Designing a nanobody against the RelE toxin

A surface that mixes aromatic and aliphatic side chains with charges of both signs poses an awkward problem: a binder must cover the greasy parts without burying a charge that has no partner. The site here, on the addiction module toxin RelE from Bacillales, is such a surface, formed by helices, a strand and the N-terminal segment.

Target sequence: MEKKFEVVFIEEAKKEYRKLDGSVKKLVNVALAKLEVRADELGEDLTSKHGINLIGCRKIKFRNAGIRIVYRIVGNKTEIAEIITIGKREDNEVYKIAAKRLNIPESQ

Starting nanobody sequence: QVQLVESGGGLVQPGRSLRLSCAASGYSLSLSSTAWYRQAPGKQRELVASIGAFGGTIYADSVKGRFTISRDNGKNTVYLQMNSLKPEDTAVYYCNVPRENYWGQGTQVTVSS

This is the structural model for those sequences.
Amino acid sequence: MEKKFEVVFIEEAKKEYRKLDGSVKKLVNVALAKLEVRADELGEDLTSKHGINLIGCRKIKFRNAGIRIVYRIVGNKTEIAEIITIGKREDNEVYKIAAKRLNIPESQ
Amino acid sequence: QVQLVESGGGLVQPGRSLRLSCAASGYSLSLSSTAWYRQAPGKQRELVASIGAFGGTIYADSVKGRFTISRDNGKNTVYLQMNSLKPEDTAVYYCNVPRENYWGQGTQVTVSS
């Protein structure tokens, strides 16, 4: 598969990735490999929810494992899929953590 | 200290194959992109191939179908399999971690009769 996106981790997300157990990490690795090819076609676009503006971010949910990945696409012609959070989290918690890591104010 | 060490270069006849290796120490290649660049005499350094942390690849048009980039995370090593070599592939080949701007010292590949 031809890579179109560079998958990178912010430091907090890198730590979360390293803590994943082996079976969950395998599921996450499949999703991250797909992001290298088509990050702009995957994931659910995030919006303003829970008093937090995350426009520009996307979420992938593994419903049976309860795992969520939040990422954003940055860069111009060289596309980067930057991983912001990985782990078992509720939706409102995911929004708050991602906003904190991106220094986005909670109110709009 | 981070070190990238390329090996596997040499002199070969057109149509033959070489496999280059880039072994890293002091840095894990598993969560980053690694690239091969080459520089021929009198030319600018150019991207040959890149492999992402999760296996996605890019190839220069001039090497598509002939070269294959791969990674062995257990050996912390990236490879470039070069098949059907041509004289225009003659260059010094460099291993690179673009995000950190780490470079190896290069390995010479010469394709000549």

All the structures and outcomes described here are computed predictions, and none has been checked at the bench. Numbering runs sequentially along each chain, with no antibody scheme. Every substitution is in the nanobody and is made on the parent, meaning the best design so far.

At the outset, CDR2 sets Phe54 among target Val7, Phe9, Tyr17, Asn29, Leu32, Ala33 and Glu36, while its backbone from Ala53 to Gly56 hydrogen-bonds to that glutamate. In CDR1, Leu31 lies against target Lys14 and Tyr17, and Ser33 hydrogen-bonds to target Glu6.

The first variant, Gly56Pro, replaces one of the residues whose backbone holds target Glu36. Predicted affinity increases, and this becomes the parent. The backbone bonds from positions 55 and 56 are lost, but the ring nestles against target Lys3, Ala33, Glu36 and Val37. Binder Ser33 gains a hydrogen bond to target Lys3, and binder Ile58 shifts from that lysine to target Glu2. Added packing and a stiffer loop probably outweigh the lost bonds.

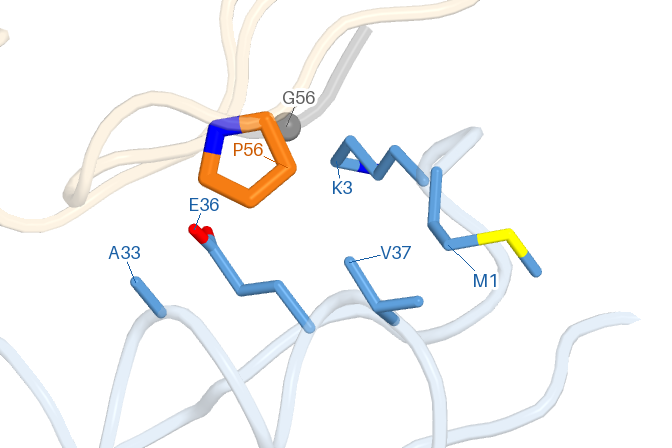
Gly56Pro beside target Met1, Lys3, Ala33, Glu36 and Val37, with the old residue gray, the new one orange and the target's residues blue. Each close-up shows one of several predicted models, with close polar atoms joined by dashes; only those that persist from model to model count as bonds in the text.

Gly52His puts a ring on a CDR2 glycine that only grazes target Lys3 and Glu36. Computed binding goes down sharply. No reliable complex emerges, perhaps because there is too little room for histidine beside those residues.

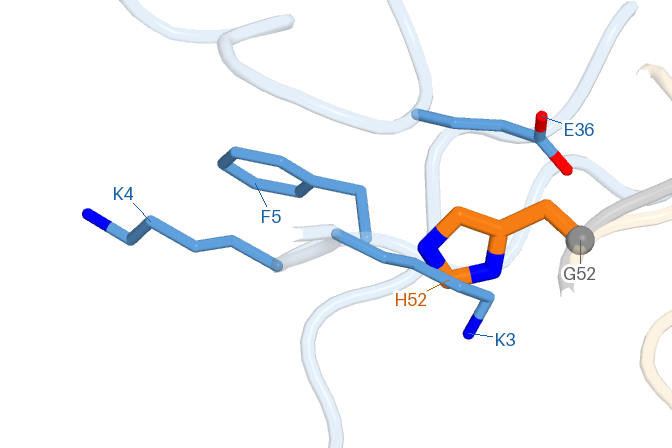
Gly52His laid onto the parent's pose, with target Lys3, Lys4, Phe5 and Glu36.

In CDR3, Arg99Ser shortens a side chain that rests on target Val8. The variant is predicted to bind more tightly, so Ser99 joins Pro56 in the parent. Serine scarcely reaches the valine, and the contacts do not explain the gain. Possibly the long, charged arginine costs more to hold in place than its packing repays.

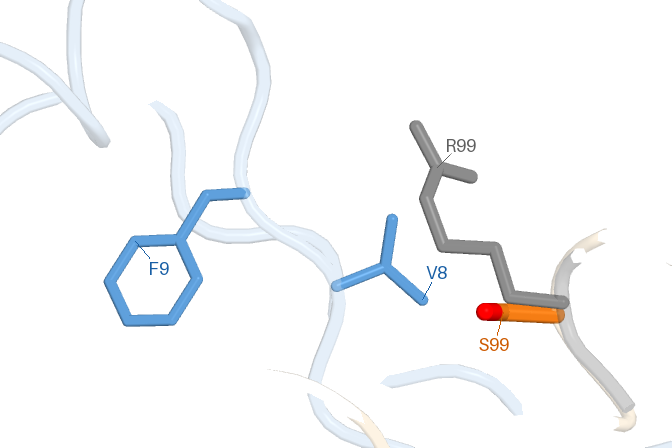
Arg99Ser with target Val8 and Phe9.

Ser33Asp places a carboxylate where the binder's serine hydrogen-bonds to target Lys3 and Glu6. Predicted affinity decreases greatly, and the nanobody has no well-defined placement. A hydroxyl can both donate and accept hydrogen bonds, whereas aspartate only accepts and probably repels the glutamate.

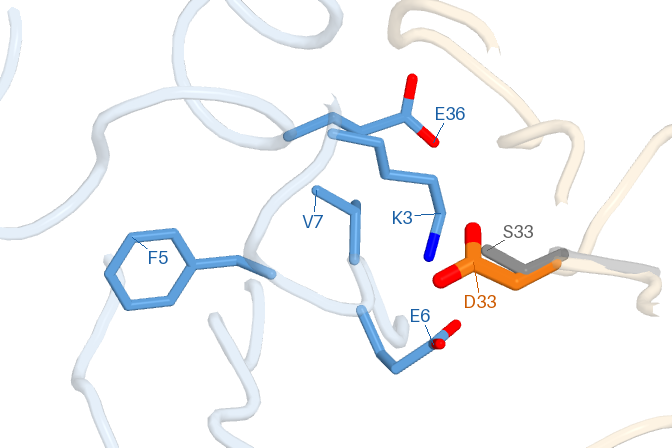
Ser33Asp laid onto the parent's pose, with target Lys3, Phe5, Glu6, Val7 and Glu36.

Gly52Lys gives the glycine at the fringe of target Lys3 and Glu36 a flexible, positive side chain. This is predicted to diminish binding severely, with no trustworthy arrangement of the two proteins. Lysine could in principle pair with the glutamate, but crowding may matter more.

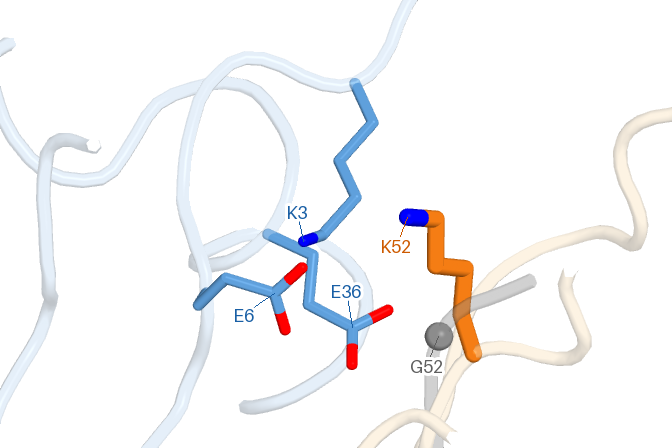
Gly52Lys with target Lys3, Glu6 and Glu36.

Leu31Tyr enlarges the CDR1 leucine, which in this parent sits against target Phe9, Lys14 and Tyr17. The variant is predicted to bind far more weakly. Tyrosine keeps target Tyr17 and reaches Arg18 but loses Phe9 and Lys14, suggesting that a long, flat ring cannot settle where the branched leucine does.

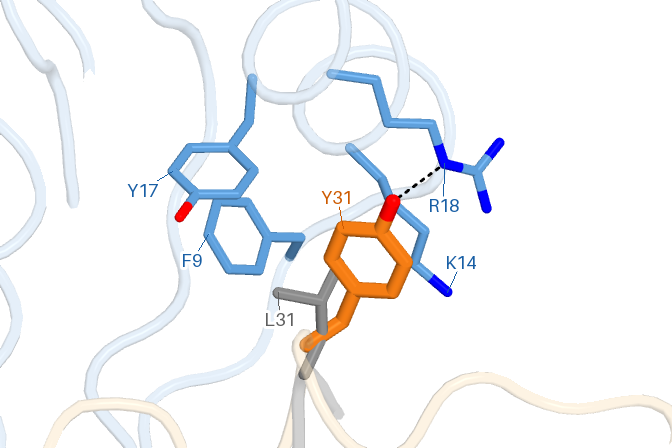
Leu31Tyr with target Phe9, Lys14, Tyr17 and Arg18.

Phe54Tyr adds a hydroxyl to the ring lodged among target Val7, Phe9, Tyr17 and the helix from Asn29 to Glu36. Computed binding goes down steeply, and no convincing complex is found. The largely nonpolar pocket probably offers neither space nor a partner for the extra group.

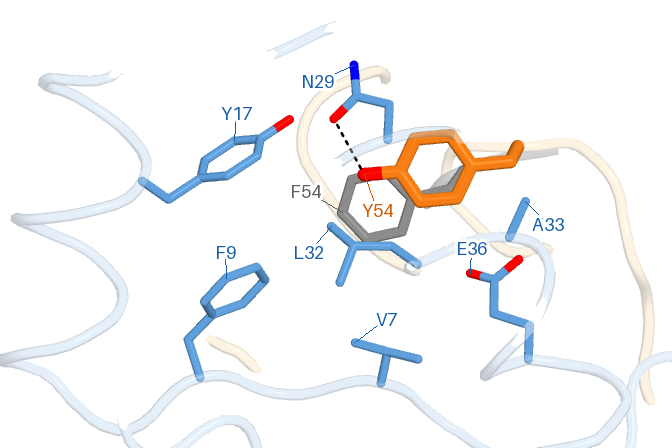
Phe54Tyr with target Val7, Phe9, Tyr17, Asn29, Leu32, Ala33 and Glu36.

Thr57Ile alters a CDR2 residue whose backbone hydrogen-bonds to the backbone of target Lys3. Predicted affinity decreases markedly. That bond disappears, and isoleucine merely brushes target Met1, Glu2 and Lys3. Although the bond belongs to the main chain, the threonine side chain may help to position it.

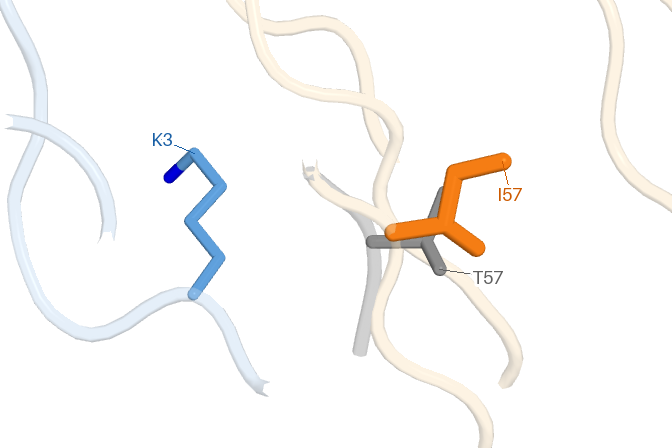
Thr57Ile with target Lys3.

Phe54Glu exchanges the ring that meets target Phe9, Tyr17 and Leu32 for an acid. The variant is predicted to bind much more weakly and cannot be placed with confidence. Glutamate would give up aromatic packing and bring a negative charge close to target Glu36, both likely penalties.

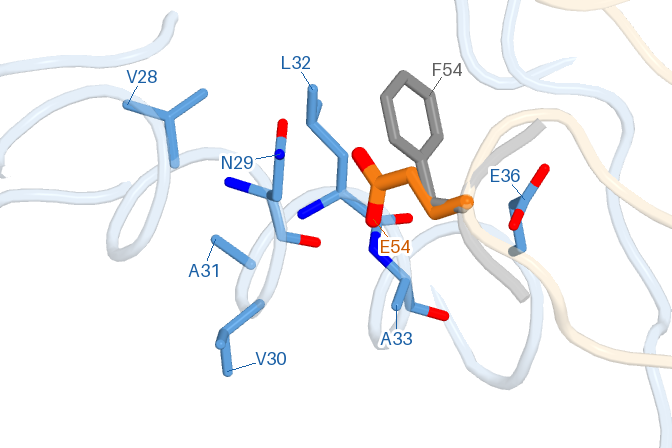
Phe54Glu laid onto the parent's pose, with target Val28, Asn29, Val30, Ala31, Leu32, Ala33 and Glu36.

Ser33Asp and Pro56Gly together change the serine bonded to target Lys3 and Glu6 and the proline lying against target Lys3, Ala33, Glu36 and Val37. Computed binding goes down a long way, leaving no dependable structure. Ser33Asp alone has a similar effect on this parent, so it could account for the result without the loss of proline.

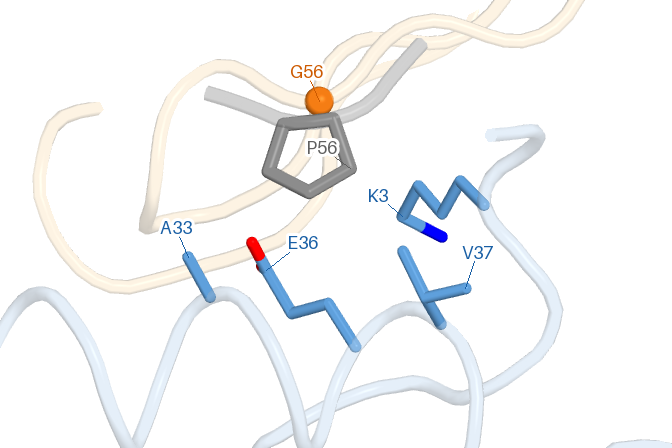
Pro56Gly from the double variant, laid onto the parent's pose, with target Lys3, Ala33, Glu36 and Val37.

Phe54Val puts a smaller hydrophobic residue into the pocket lined by target Phe9, Tyr17 and Leu32. It is predicted to diminish binding greatly, and the binding geometry becomes uncertain. Being nonpolar seems insufficient here, as valine probably cannot reach across the pocket.

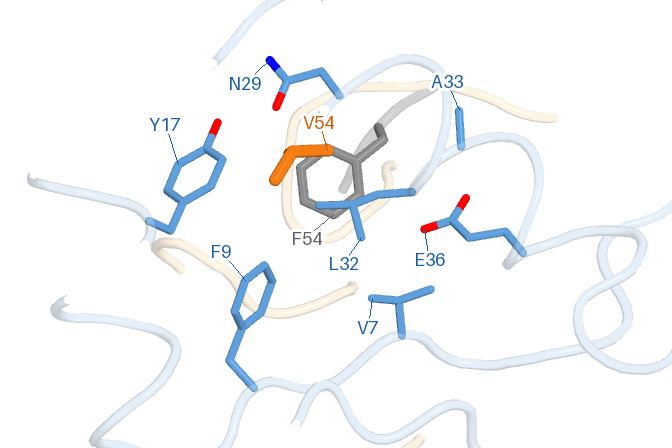
Phe54Val with target Val7, Phe9, Tyr17, Asn29, Leu32, Ala33 and Glu36.

Gly52Gln introduces a neutral amide where glycine just skims target Lys3 and Glu36. Predicted affinity decreases sharply. Glutamine lies along the lysine and hydrogen-bonds to it, binder Gly55 regains its bond to target Glu36, and binder Ser99 meets target Glu6. However, binder Pro56 loses its packing against target Lys3, Ala33 and Glu36. The new side chain appears to make its contacts by displacing the loop.

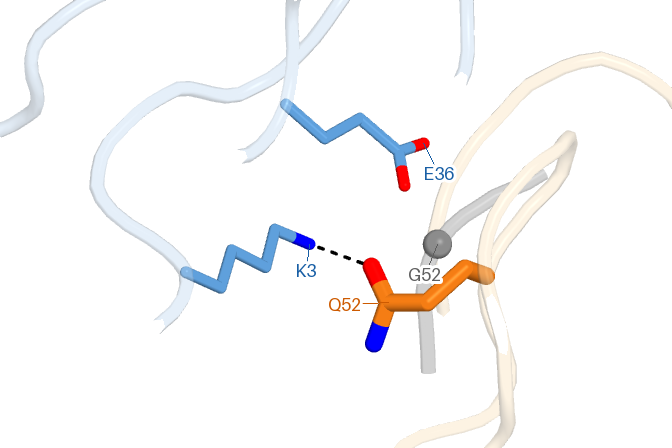
Gly52Gln with target Lys3 and Glu36.

Ile51Trp and Pro56Asp change a CDR2 isoleucine that hardly contacts target Lys3 and the proline seated on target Lys3, Ala33, Glu36 and Val37. This variant is predicted to bind far more weakly, with no credible complex. Aspartate may repel the glutamate and tryptophan may distort the loop's base, but the two effects cannot be separated.

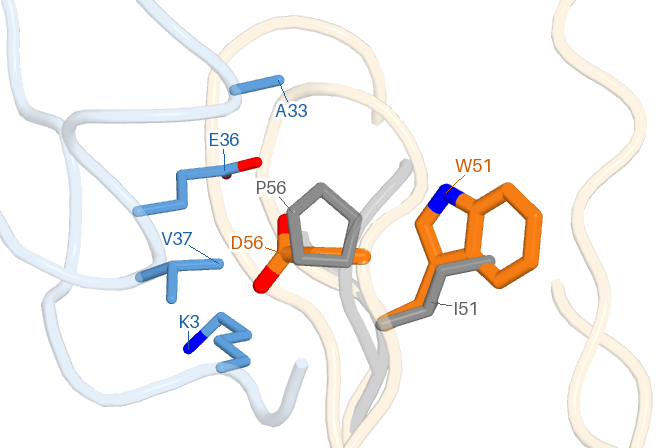
Ile51Trp and Pro56Asp laid onto the parent's pose, with target Lys3, Ala33, Glu36 and Val37.

Ser30Asp and Ile58Lys add charges at a CDR1 serine with no lasting target contact and a CDR2 isoleucine touching target Glu2 and Lys3. Computed binding goes up, and both pass into the parent. Asp30 forms a salt bridge with target Arg18, which binder Leu31 now also touches, while Lys58 rests against target Glu2. Binder Phe54 loses contact with target Val7. Better charge matching at the rim is a plausible reason, though neither substitution can be credited alone.

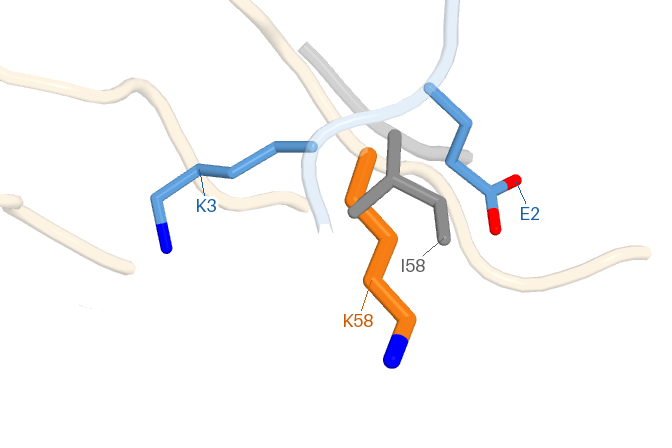
Ile58Lys with target Glu2 and Lys3.

Gly52Asp and Thr57Asn replace the glycine bordering target Lys3 and Glu36 and the threonine paired with that lysine's backbone. Together they are predicted to diminish binding strongly. Asp52 makes a salt bridge with the lysine but sits close to the like-charged glutamate, and Asn57 holds no stable contact. Despite some new contacts elsewhere, binder Pro56 comes away from target Lys3 and Ala33, and binder Leu31 from target Arg18. Repulsion, crowding and the missing backbone bond could all contribute.

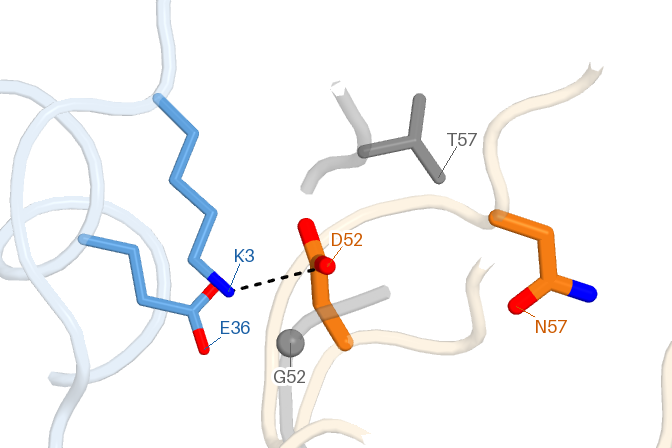
Gly52Asp and Thr57Asn with target Lys3 and Glu36.

Leu31Tyr and Gly52Gln enlarge both the leucine against target Phe9, Lys14, Tyr17 and Arg18 and the glycine near target Lys3 and Glu36. Predicted affinity decreases steeply, and no clear binding mode remains. Each is unfavorable alone in the earlier parent, so both problems of fit probably persist.

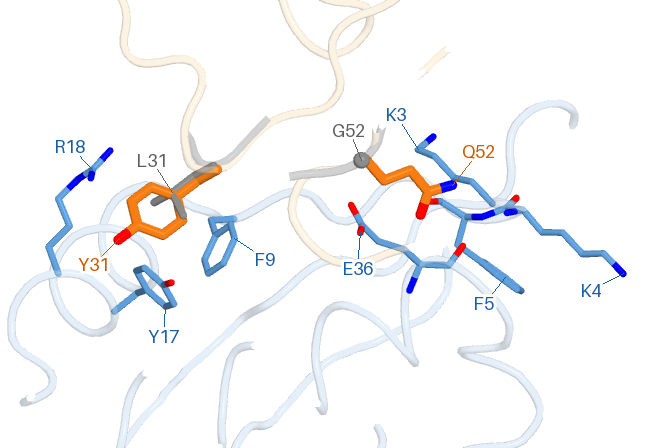
Leu31Tyr and Gly52Gln laid onto the parent's pose, with target Lys3, Lys4, Phe5, Phe9, Tyr17, Arg18 and Glu36.

Phe54Lys puts a positive side chain in place of the ring surrounded by target Phe9, Tyr17, Asn29, Leu32, Ala33 and Glu36. Computed binding goes down drastically, without a reliable structure to inspect. Any attraction to the glutamate presumably fails to repay losing the ring and burying a charge.

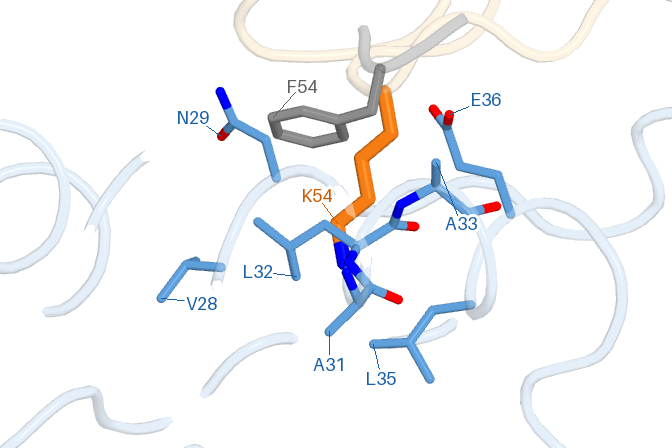
Phe54Lys laid onto the parent's pose, with target Val28, Asn29, Ala31, Leu32, Ala33, Leu35 and Glu36.

Pro56His and Lys58Tyr bring aromatic rings to the proline on target Lys3, Ala33, Glu36 and Val37 and the lysine beside target Glu2. The variant is predicted to bind much more weakly. Yet histidine keeps the proline's neighbors, adds target Met1 and hydrogen-bonds to target Ala33 and Glu36, while tyrosine still touches Glu2. Target Lys3 trades its hydrogen bond with binder Ser33 for one with binder Ser50. These contacts do not explain the drop, which might reflect lost rigidity or lost positive charge.

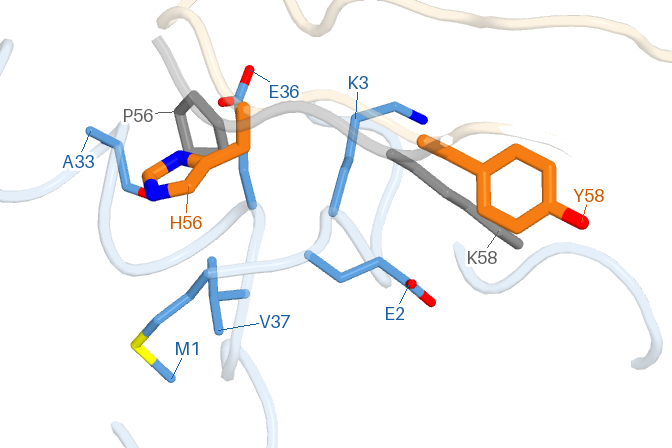
Pro56His and Lys58Tyr with target Met1, Glu2, Lys3, Ala33, Glu36 and Val37.

Pro56Gly and Lys58Ile restore two starting residues, removing the proline against the target helix and the lysine against target Glu2. Predicted affinity decreases, and the parent stands. Binder Gly55 and Gly56 again bond to target Glu36, and Ile58 returns to target Lys3, whose hydrogen bond switches from binder Ser33 to Ser50. The proline's packing is gone, as is a salt bridge from framework Lys64 to target Glu2, and either loss could matter.

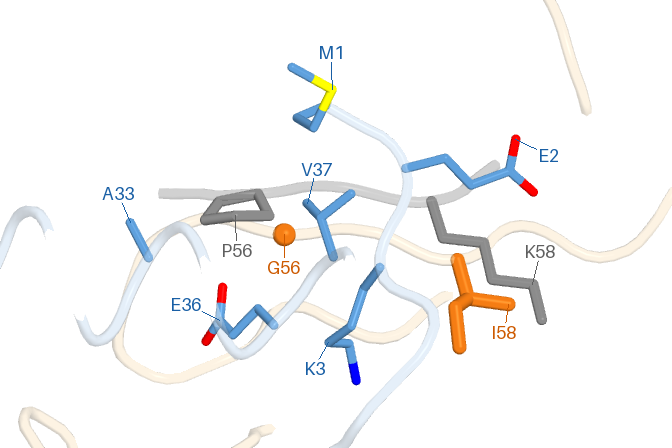
Pro56Gly and Lys58Ile with target Met1, Glu2, Lys3, Ala33, Glu36 and Val37.

The best design overall carries Ser30Asp, Gly56Pro, Ile58Lys and Arg99Ser. It is predicted to bind far more tightly than the starting nanobody, through a confidently modelled interface.

Final sequence: QVQLVESGGGLVQPGRSLRLSCAASGYSLDLSSTAWYRQAPGKQRELVASIGAFGPTKYADSVKGRFTISRDNGKNTVYLQMNSLKPEDTAVYYCNVPSENYWGQGTQVTVSS

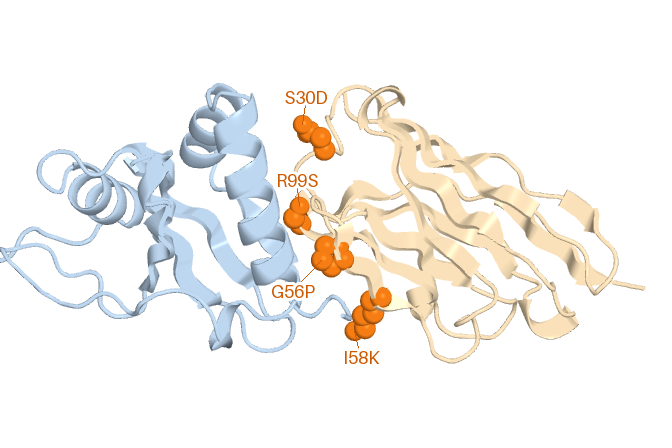
The whole final complex, with the target pale blue, the nanobody pale orange and the side chains that differ from the start as orange spheres.

Against this target, the predictions favor an interface carried by CDR2 and CDR1. At its center is binder Phe54, in a mostly nonpolar pocket where tyrosine, valine, glutamate and lysine all fare poorly. The surrounding loop does best with glycine at 52, proline at 56 and threonine at 57, with backbone hydrogen bonds to target Glu36 and Lys3. In CDR1, the models prefer a branched leucine at 31 and a small, neutral hydroxyl at 33. In CDR3, serine at 99 is preferred to arginine, although it contributes little contact.

At the rim, the favored design matches charges, with binder Asp30 facing target Arg18 and binder Lys58 and Lys64 near target Glu2. The predictions argue against adding a side chain at 52, putting an acid at 33 or a tyrosine at 31, and giving up the seating of CDR2 for extra hydrogen bonds.